# Recognition of a coiled coil hairpin by a helical minibinder

The target is a CT398-like coiled coil hairpin domain-containing protein from Bacillota.

Target sequence: MGEIEGLWELQKHTNILKDISKNLKEIGNGNRIKALGFKLEETEKRLLDLENKIEERENRLNKGNLILKEYDSKLQEIEKSLYEGNISDLKQLTFLNQERENITKKIEEKEMEILNLLEEMEELKKEFILIKEDFQALRKEYKKVVNEYKSFMEELKREAVDEKKKMEEISSSIDKELLKKYNELRKNRGRAVVEVIDNRCSGCNMVLPAITLVG

Starting minibinder, 67 residues: MVSESIIESLIKSLWAKFGGKTNLEFFKEDEVKKLIKKASKSKEELLYLMRLIRQGNVEKIKEVINQ

Modelled complex:
């Protein structure tokens, strides 16, 4: 086996390894995974915001119900005084009827406020469910893309190991000084060996009938 | 129009006020169905029934749902 032919094979496998390394680096940046991750994070943040809005309204609902209990007690005491009281003072009777009217109006206002809170919570919960479904779909897509990426990366790494092993086997049969010259030429020119076809260099678009060292 | 979620809140309020361990002590199953049907008709009916529940007025609730 000629040493030029060995260098040609070494260069071929070196170029294959270079292409594998380029693909690993490009895929290793994970731009698709980063975009999905950002979208997942954005969607999760919106779900948290909706949860906070629902919780805030639930707290207002609870406080409103406590206030209504207080108003109910006040109204009951007023009505008890009006019906069971022996009231002969017209001014006191007028005051109690005015207080009854005032508290009844406050009850109606608070009841409407509570109904509005319930309606708002319903709309927020509907939105939450829709966005939760979107989040779950995004999460499934993210897992799928990550798994495909991992499988492809493992295959590329396995191919890189195989190519390195082939290069080491070929290199061990080549003169050390010739290897040193080959490596210097690759570093400086990107190629060290060209195939000559019909008096042309295949690496420089020239036609030659033999393989030769560019150098 | 009164949503299903708001009706669920009404039922939860009913159980919190009267149910304890069993809701059949105060209201039979068909009475709860009538309550839901009545509360579903309008905001005014819903609010009135919620007030009666808050007040614990079992007799008035039964009167209203049987109208």
């Amino acid at each position: 086996m000629g040493e030029i032919e060995g260098l040609w094979e070494l260069q071929k496998h070196t170029n294959i390894l270079k292409d594998i390394s380029k693909n690993l680096k490009e895929i290793g940046n994970g731009n698709r995974i980063k975009a999905l991750g950002f979208k997942l994070e954005e969607t999760e943040k919106r779900l948290l915001d909706l949860e906070n809005k629902i919780e805030e309204r639930e707290n207002r609902l609870n406080k409103g119900n406590l206030i209504l209990k207080e108003y109910d007690s006040k109204l009951q005491e007023i009505e008890k005084s009006l019906y069971e009281g022996n009231i002969s003072d017209l001014k006191q009777l007028t005051f109690l009827n005015q207080e009854r009217e005032n508290i009844t109006k406050k009850i109606e206002e608070k009841e409407m406020e509570i109904l509005n809170l319930l309606e708002e919570m319903e709309e927020l919960k509907k939105e939450f469910i829709l966005i939760k479904e979107d989040f779950q779909a995004l999460r499934k897509e993210y897992k799928k893309v990550v798994n495909e990426y991992k499988s492809f990366m493992e295959e590329l790494k396995r191919e890189a190991v195989d190519e390195k092993k082939k290069m080491e086997e070929i290199s061990s049969s080549i003169d050390k000084e010739l290897l040193k010259k080959y490596n210097e030429l690759r570093k400086n020119r990107g190629r060290a060996v060209v195939e000559v076809i019909d008096n042309r260099c295949s690496g420089c678009n020239m036609v030659l009938p033999a393989i030769t060292l560019v150098g | 129009m009164v949503s299903e979620s708001i009706i669920e809140s009404l039922i939860k309020s009913l159980w919190a006020k009267f149910g304890g361990k069993t809701n059949l002590e105060f209201f039979k199953e068909d009475e709860v169905k009538k309550l839901i049907k009545k509360a579903s008709k309008s905001k005014e009916e819903l609010l009135y029934l919620m007030r009666l529940i808050r007040q614990g007025n079992v007799e008035k609730i039964k009167e209203v749902i049987n109208q």

The site spans two helical stretches of the target. Leu61, Leu68, Ile114, Leu115 and Leu118 offer a nonpolar surface, accompanied by the polar Asn62 and Asn65 and the acidic Asp72, Glu111, Glu119 and Glu122.

In the starting binder, Ser3 and Ser5 hydrogen bond to target Glu122, while Ile6 of helix 1 rests against Leu115, Leu118 and Glu119. On binder helix 3, Leu47 lies over target Glu111 and Leu115. The same helix forms salt bridges from Lys43 to Glu119, from Arg51 to Glu111, and from Arg54 to Asp72 and Glu111.

All complexes described here are models, so every binding outcome is a prediction rather than a measurement. Each candidate is made from, and compared with, the best design so far, called the parent. Binder residues discussed here are numbered 54 or below, and target residues 58 or above.

## The amino-terminal loop and its neighbors

The substitution V2L is predicted to improve binding. Val2, in the binder's opening loop, has no stable contact with the target, whereas Leu2 reaches Leu115, Leu118 and Glu119. Leucine is longer by a carbon, which probably lets it cover nonpolar surface that valine leaves exposed. The binder shifts, and the backbones of Met1 and Ser3 gain hydrogen bonds to target Glu119 and Glu122, although the Arg51 salt bridge is lost. This candidate becomes the parent.

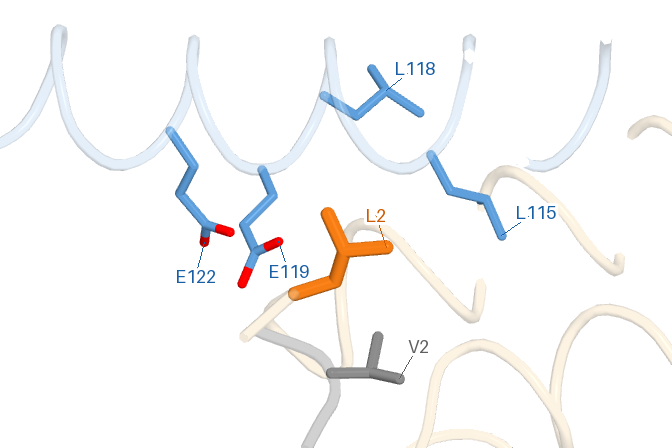
V2L beside target Leu115, Leu118, Glu119 and Glu122, with the old side chain in gray, the new one in orange and target residues in blue. In every panel, a dashed line is a polar contact in that particular model; the discussion ignores those that don't recur across predictions.

A candidate combining S3H and L10K ranks lower. Ser3 holds target Glu122 through both side chain and backbone, and His3 keeps neither bond. In helix 1, Leu10 touches target Leu118; Lys10 retains that contact, adds Leu115 and forms a salt bridge with Glu119. The binder moves, however, and Leu2 leaves Leu118 and Glu119. The new charge pairing apparently fails to repay the disturbance to the loop, though neither substitution can be blamed alone.

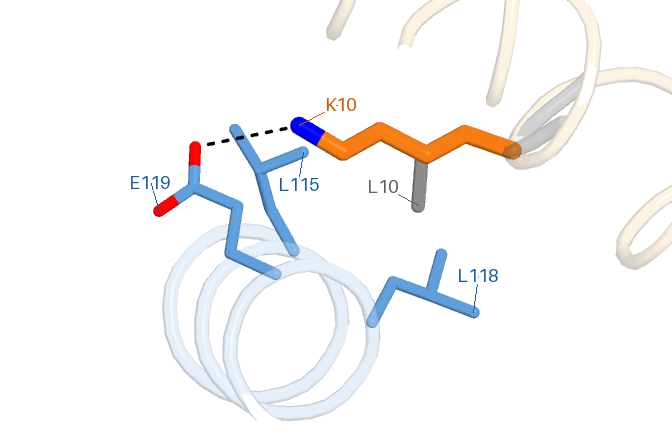
L10K with target Leu115, Leu118 and Glu119, the old binder superimposed on the new pose.

Together, S3Y and M50H are computed to be unfavorable. Tyr3 leans on target Glu119 and gives up the bonds to Glu122. In helix 3, Met50 lies against target Glu111, while His50 only grazes Asn65, Leu68 and Ile114. Leu2 again loses part of its seat. Both ring-bearing replacements of Ser3 thus accompany a loosened loop, suggesting that a small hydroxyl side chain suits this spot. The V2L parent stays.

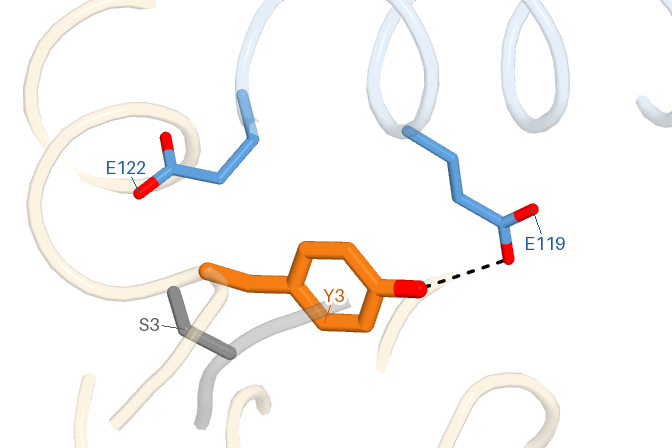
S3Y near target Glu119 and Glu122.

## Helix 3 and the flanks of the site

Pairing L47V with R54N is predicted to impair binding severely. In the parent, Leu47 covers target Glu111, Met112 and Leu115, and Arg54 bridges Asp72 and Glu111 while touching Ile107. The candidate cannot be placed reliably on the target, so its contacts are unknown. Valine's shorter reach and asparagine's lack of charge could each contribute.

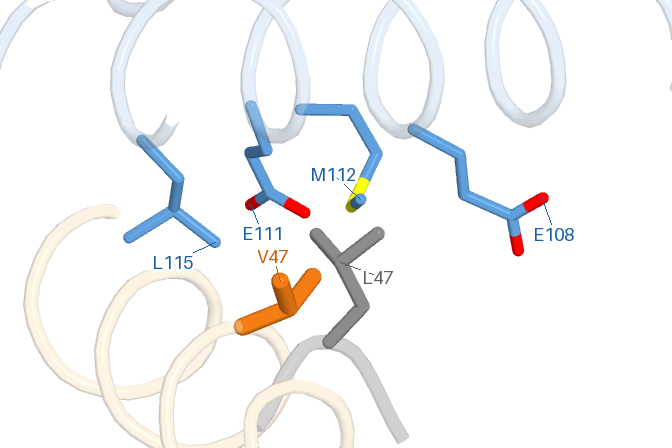
L47V with target Glu108, Glu111, Met112 and Leu115.

With K43N and L47F, the design ranks below the parent. Lys43 makes a salt bridge to target Glu119 and a hydrogen bond to Asn116; the shorter, neutral Asn43 simply touches Leu115. Phe47 keeps leucine's contacts with Glu111 and Leu115 but loses Met112. The binder resettles, gaining helix 1 contacts around target Asn65 and shedding those of Leu46 and Met50. The cost may lie in the missing charge, the bulkier ring or both.

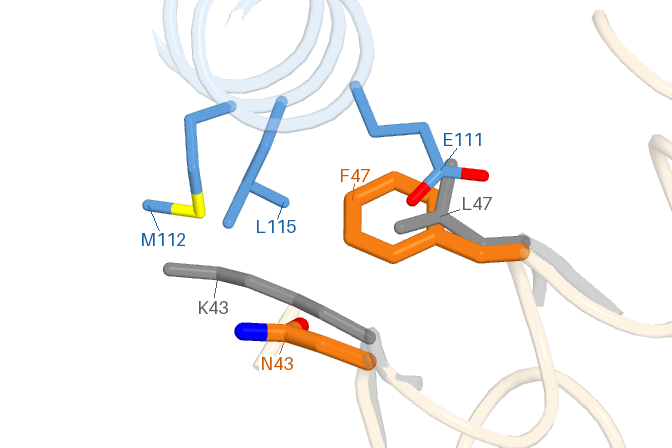
L47F and K43N with target Glu111, Met112 and Leu115, the old binder overlaid on the new pose.

The candidate carrying L2N and F18H ranks far lower, and its model settles on no dependable arrangement. Asn2 puts a polar amide where leucine meets target Leu115 and Leu118, a plausible penalty given the result of V2L. Phe18, in helix 1, only brushes target Asp72 and Gln76 in the parent, but its replacement may also count.

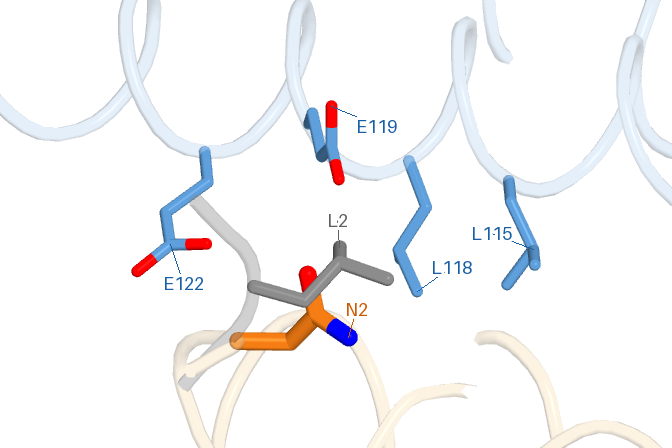
L2N beside target Leu115, Leu118, Glu119 and Glu122.

On its own, F18S is computed to be unfavorable. The ring's glancing contact disappears, and Ser18 finds no lasting partner. Elsewhere, Met50 leaves target Glu111 and Arg54 leaves Ile107, while Arg51 regains its salt bridge. The faint contacts at position 18 hardly explain the result; the ring may help support the binder's own structure.

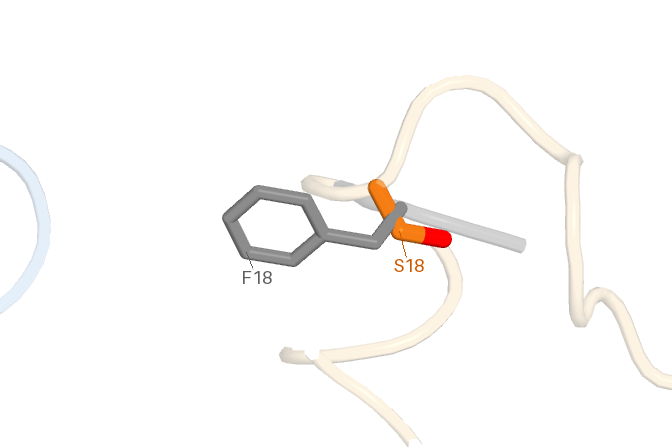
F18S with the old binder superimposed on the new pose and no target residue near enough to draw.

R54Q is predicted to impair binding greatly. Arginine's long side chain ends in a broad, positively charged guanidinium group, which in the parent joins Asp72 on one target helix to Glu111 on the other. Glutamine can form hydrogen bonds but no salt bridges, and the candidate has no trustworthy binding mode. This substitution isolates the importance of Arg54.

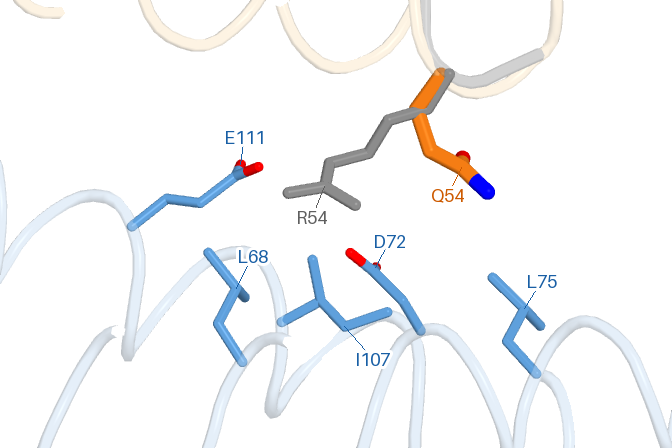
R54Q laid onto the parent's pose, with target Leu68, Asp72, Leu75, Ile107 and Glu111.

The single substitution L47Y ranks far below the parent. Leucine fits against target Glu111, Met112 and Leu115, whereas tyrosine leaves the binder's position uncertain. Phenylalanine still allows a defined complex in the K43N and L47F candidate, so the added length and polarity of the hydroxyl may be especially hard to accommodate.

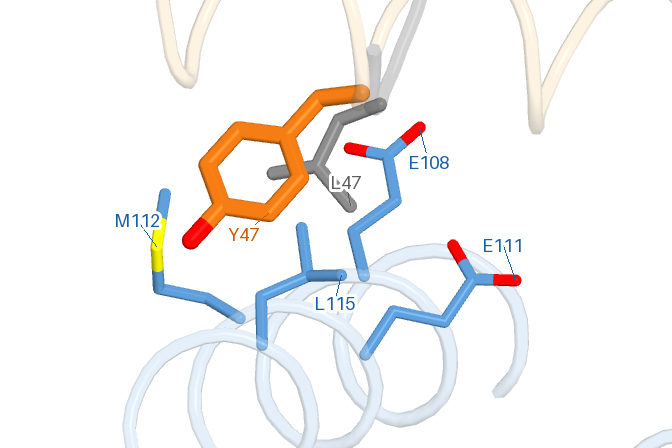
L47Y laid onto the parent's pose, with target Glu108, Glu111, Met112 and Leu115.

For R54H, the computed effect is strongly unfavorable. No reliable complex emerges. Histidine is shorter than arginine and mostly uncharged at neutral pH, so it presumably cannot span target Asp72 and Glu111 in the same way.

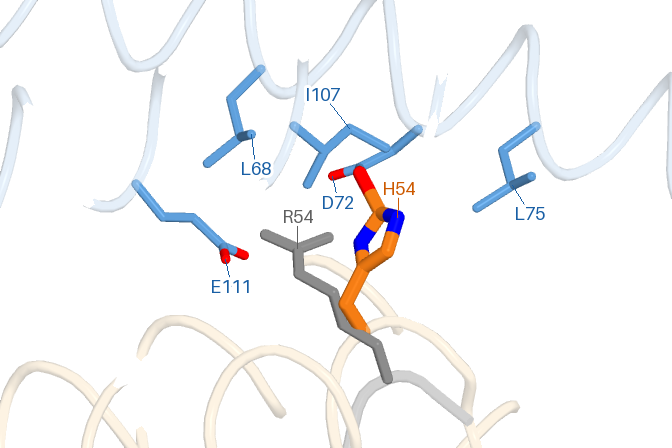
R54H among target Leu68, Asp72, Leu75, Ile107 and Glu111.

K21L and E44K together are predicted to impair binding. Loop position 21 makes no persistent target contact as either residue, and Lys44 in helix 3 loses the marginal approach of Glu44 to target Met112. The binder nevertheless shifts, separating Lys43 from target Met112 and Asn116, and Met50 from Glu111. Contacts at the substituted positions offer no clear cause.

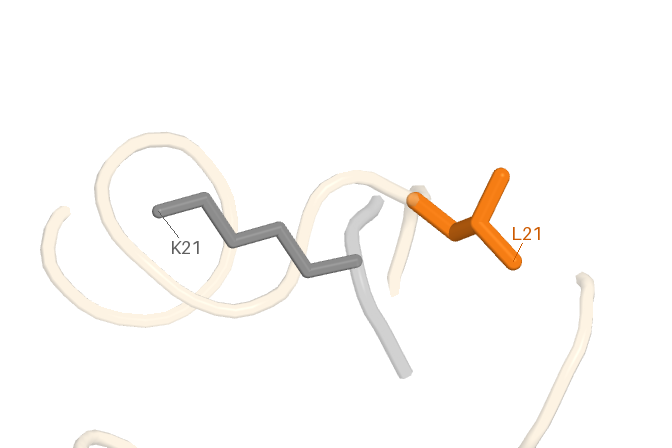
K21L with the old binder overlaid on the new pose and no target residue within drawing distance.

A candidate with L2K and R54K ranks much lower, and its placement is unresolved. Lys2 brings a charge to the position that covers target Leu115 and Leu118. Lys54 preserves the charge facing Asp72 and Glu111, but lacks arginine's reach and spread of hydrogen bond donors. Because both change at once, it remains open whether lysine alone could serve at position 54.

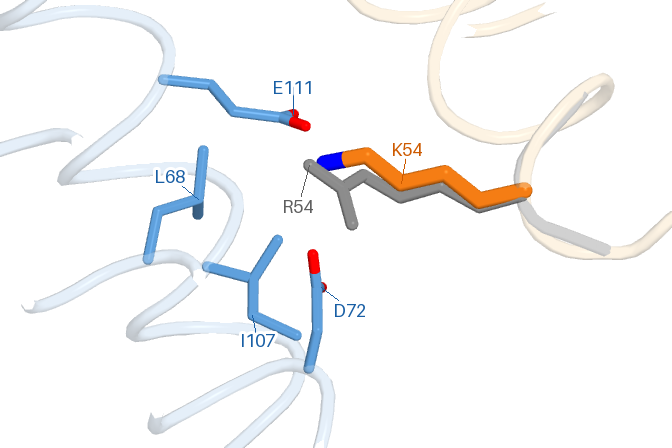
R54K laid onto the parent's pose, with target Leu68, Asp72, Ile107 and Glu111.

M50Y is computed to be unfavorable. Tyr50 keeps methionine's contact with target Glu111 and adds Ile114, and the repositioned binder recovers the Arg51 salt bridge. In the opening loop, however, Met1 and Ser3 lose their backbone hydrogen bonds and Leu2 slips off target Leu118. A local gain seems to be paid for at a distance. The parent still carries only V2L.

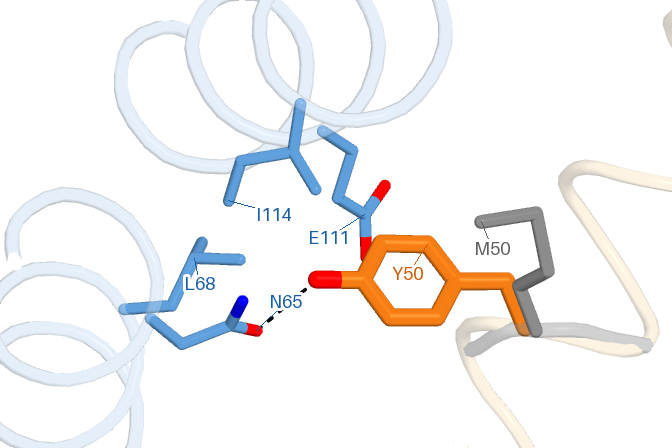
M50Y with target Asn65, Leu68, Glu111 and Ile114, the old binder superimposed on the new pose.

## The face of helix 1

The combination of M1S and L10F ranks higher. Where Leu10 meets only target Leu118, Phe10 contacts Leu61, Ile114 and Leu118, laying a nonpolar ring across both target helices. Ser1 lacks the backbone bond of Met1 to Glu119 and merely skims Glu122. As the binder shifts, Ile6 gains target Leu118 and Met121, while Lys43 loses Met112 and Asn116. The ring is the likelier source of the gain, though no candidate separates the two substitutions. Both pass into the new parent.

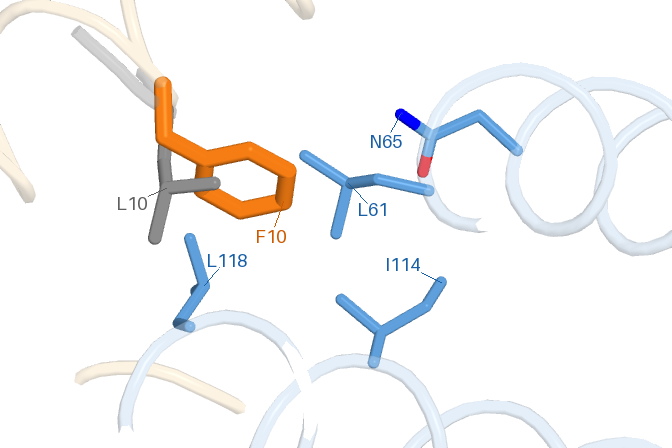
L10F with target Leu61, Asn65, Ile114 and Leu118, the old binder overlaid on the new pose.

Adding K17L and V32F is predicted to improve binding. Lys17 hydrogen bonds to target Asn62; Leu17 instead nestles against Asn65, Leu66 and Lys69, with a backbone hydrogen bond to Lys69. Leucine plausibly suits this patch because Leu66 and the hydrocarbon stem of Lys69 offer nonpolar surface. Position 32, in helix 2, has no sustained target contact before or after, although an effect through the binder's fold is possible. Lys43 and Leu47 lose touch with target Leu115. Both substitutions are carried forward.

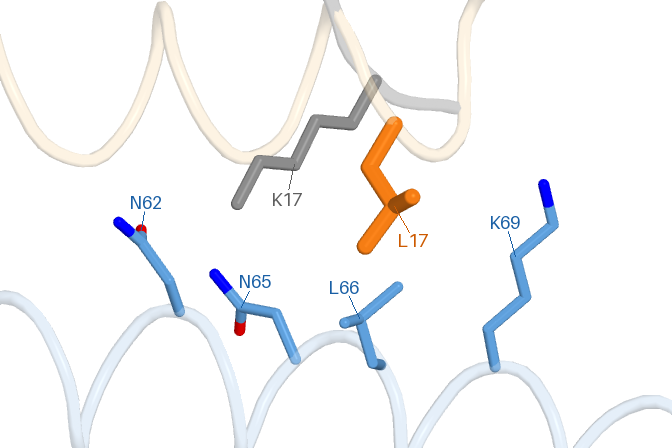
K17L beside target Asn62, Asn65, Leu66 and Lys69.

With F10Y and F18Y, the candidate ranks about level with the parent. Tyr10 preserves the ring's contacts with target Leu61, Ile114 and Leu118 and adds a hydrogen bond to Asn65. Phe18 by now rests on target Leu68 and Lys69; Tyr18 gives up Leu68 but bonds to Asp72 and the Lys69 backbone. Such bonds replace ones that the polar groups would otherwise make with water, which may explain the lack of a net gain. The parent is retained.

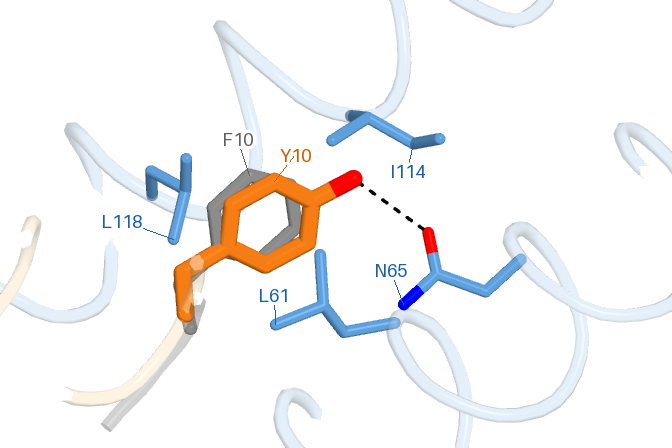
F10Y with target Leu61, Asn65, Ile114 and Leu118.

## The interface as a whole

The best design carries M1S, V2L, L10F, K17L and V32F. It ranks far higher than the starting binder, and its interface is predicted with confidence.

Final sequence: SLSESIIESFIKSLWALFGGKTNLEFFKEDEFKKLIKKASKSKEELLYLMRLIRQGNVEKIKEVINQ

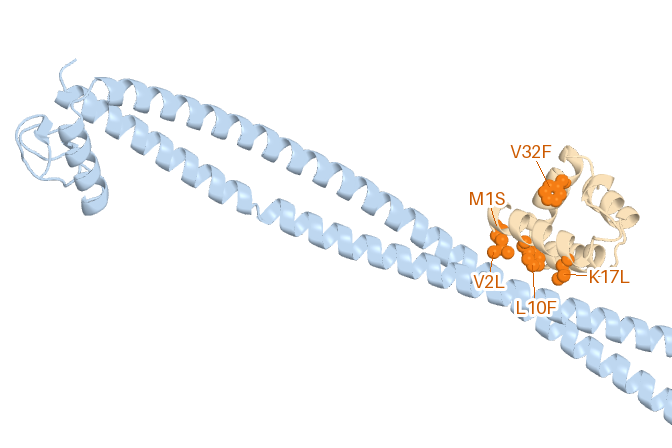
The whole final complex, with the target in pale blue, the binder in pale orange and side chains that differ from the start as orange spheres.

The predictions favor a binder that covers the nonpolar surface of both target helices and pairs with the surrounding acids. In the binder's opening loop, this means leucine at position 2 against target Leu118, and a small hydrogen bonding residue, Ser3, at Glu122. Along helix 1, the favored design places Ile6 by Met121, an aromatic ring at position 10 among Leu61, Ile114 and Leu118, and leucine at 17 by Leu66 and Lys69. A ring at 18 is preferred to serine. The evidence for positions 3, 10 and 17 comes from paired substitutions.

On helix 3, the clearest preference is for arginine at position 54, bridging target Asp72 and Glu111. Leucine at 47 and methionine at 50 outrank tyrosine, while Lys43 and Arg51 supply further salt bridges to Glu119 and Glu111. The predictions argue against replacing Arg54, against crowding positions 3, 47 and 50 with rings and, more tentatively, against polar side chains at position 2 or a charge at 10. Extra hydrogen bonds alone bring no evident advantage, and a new contact is best judged by what it displaces elsewhere.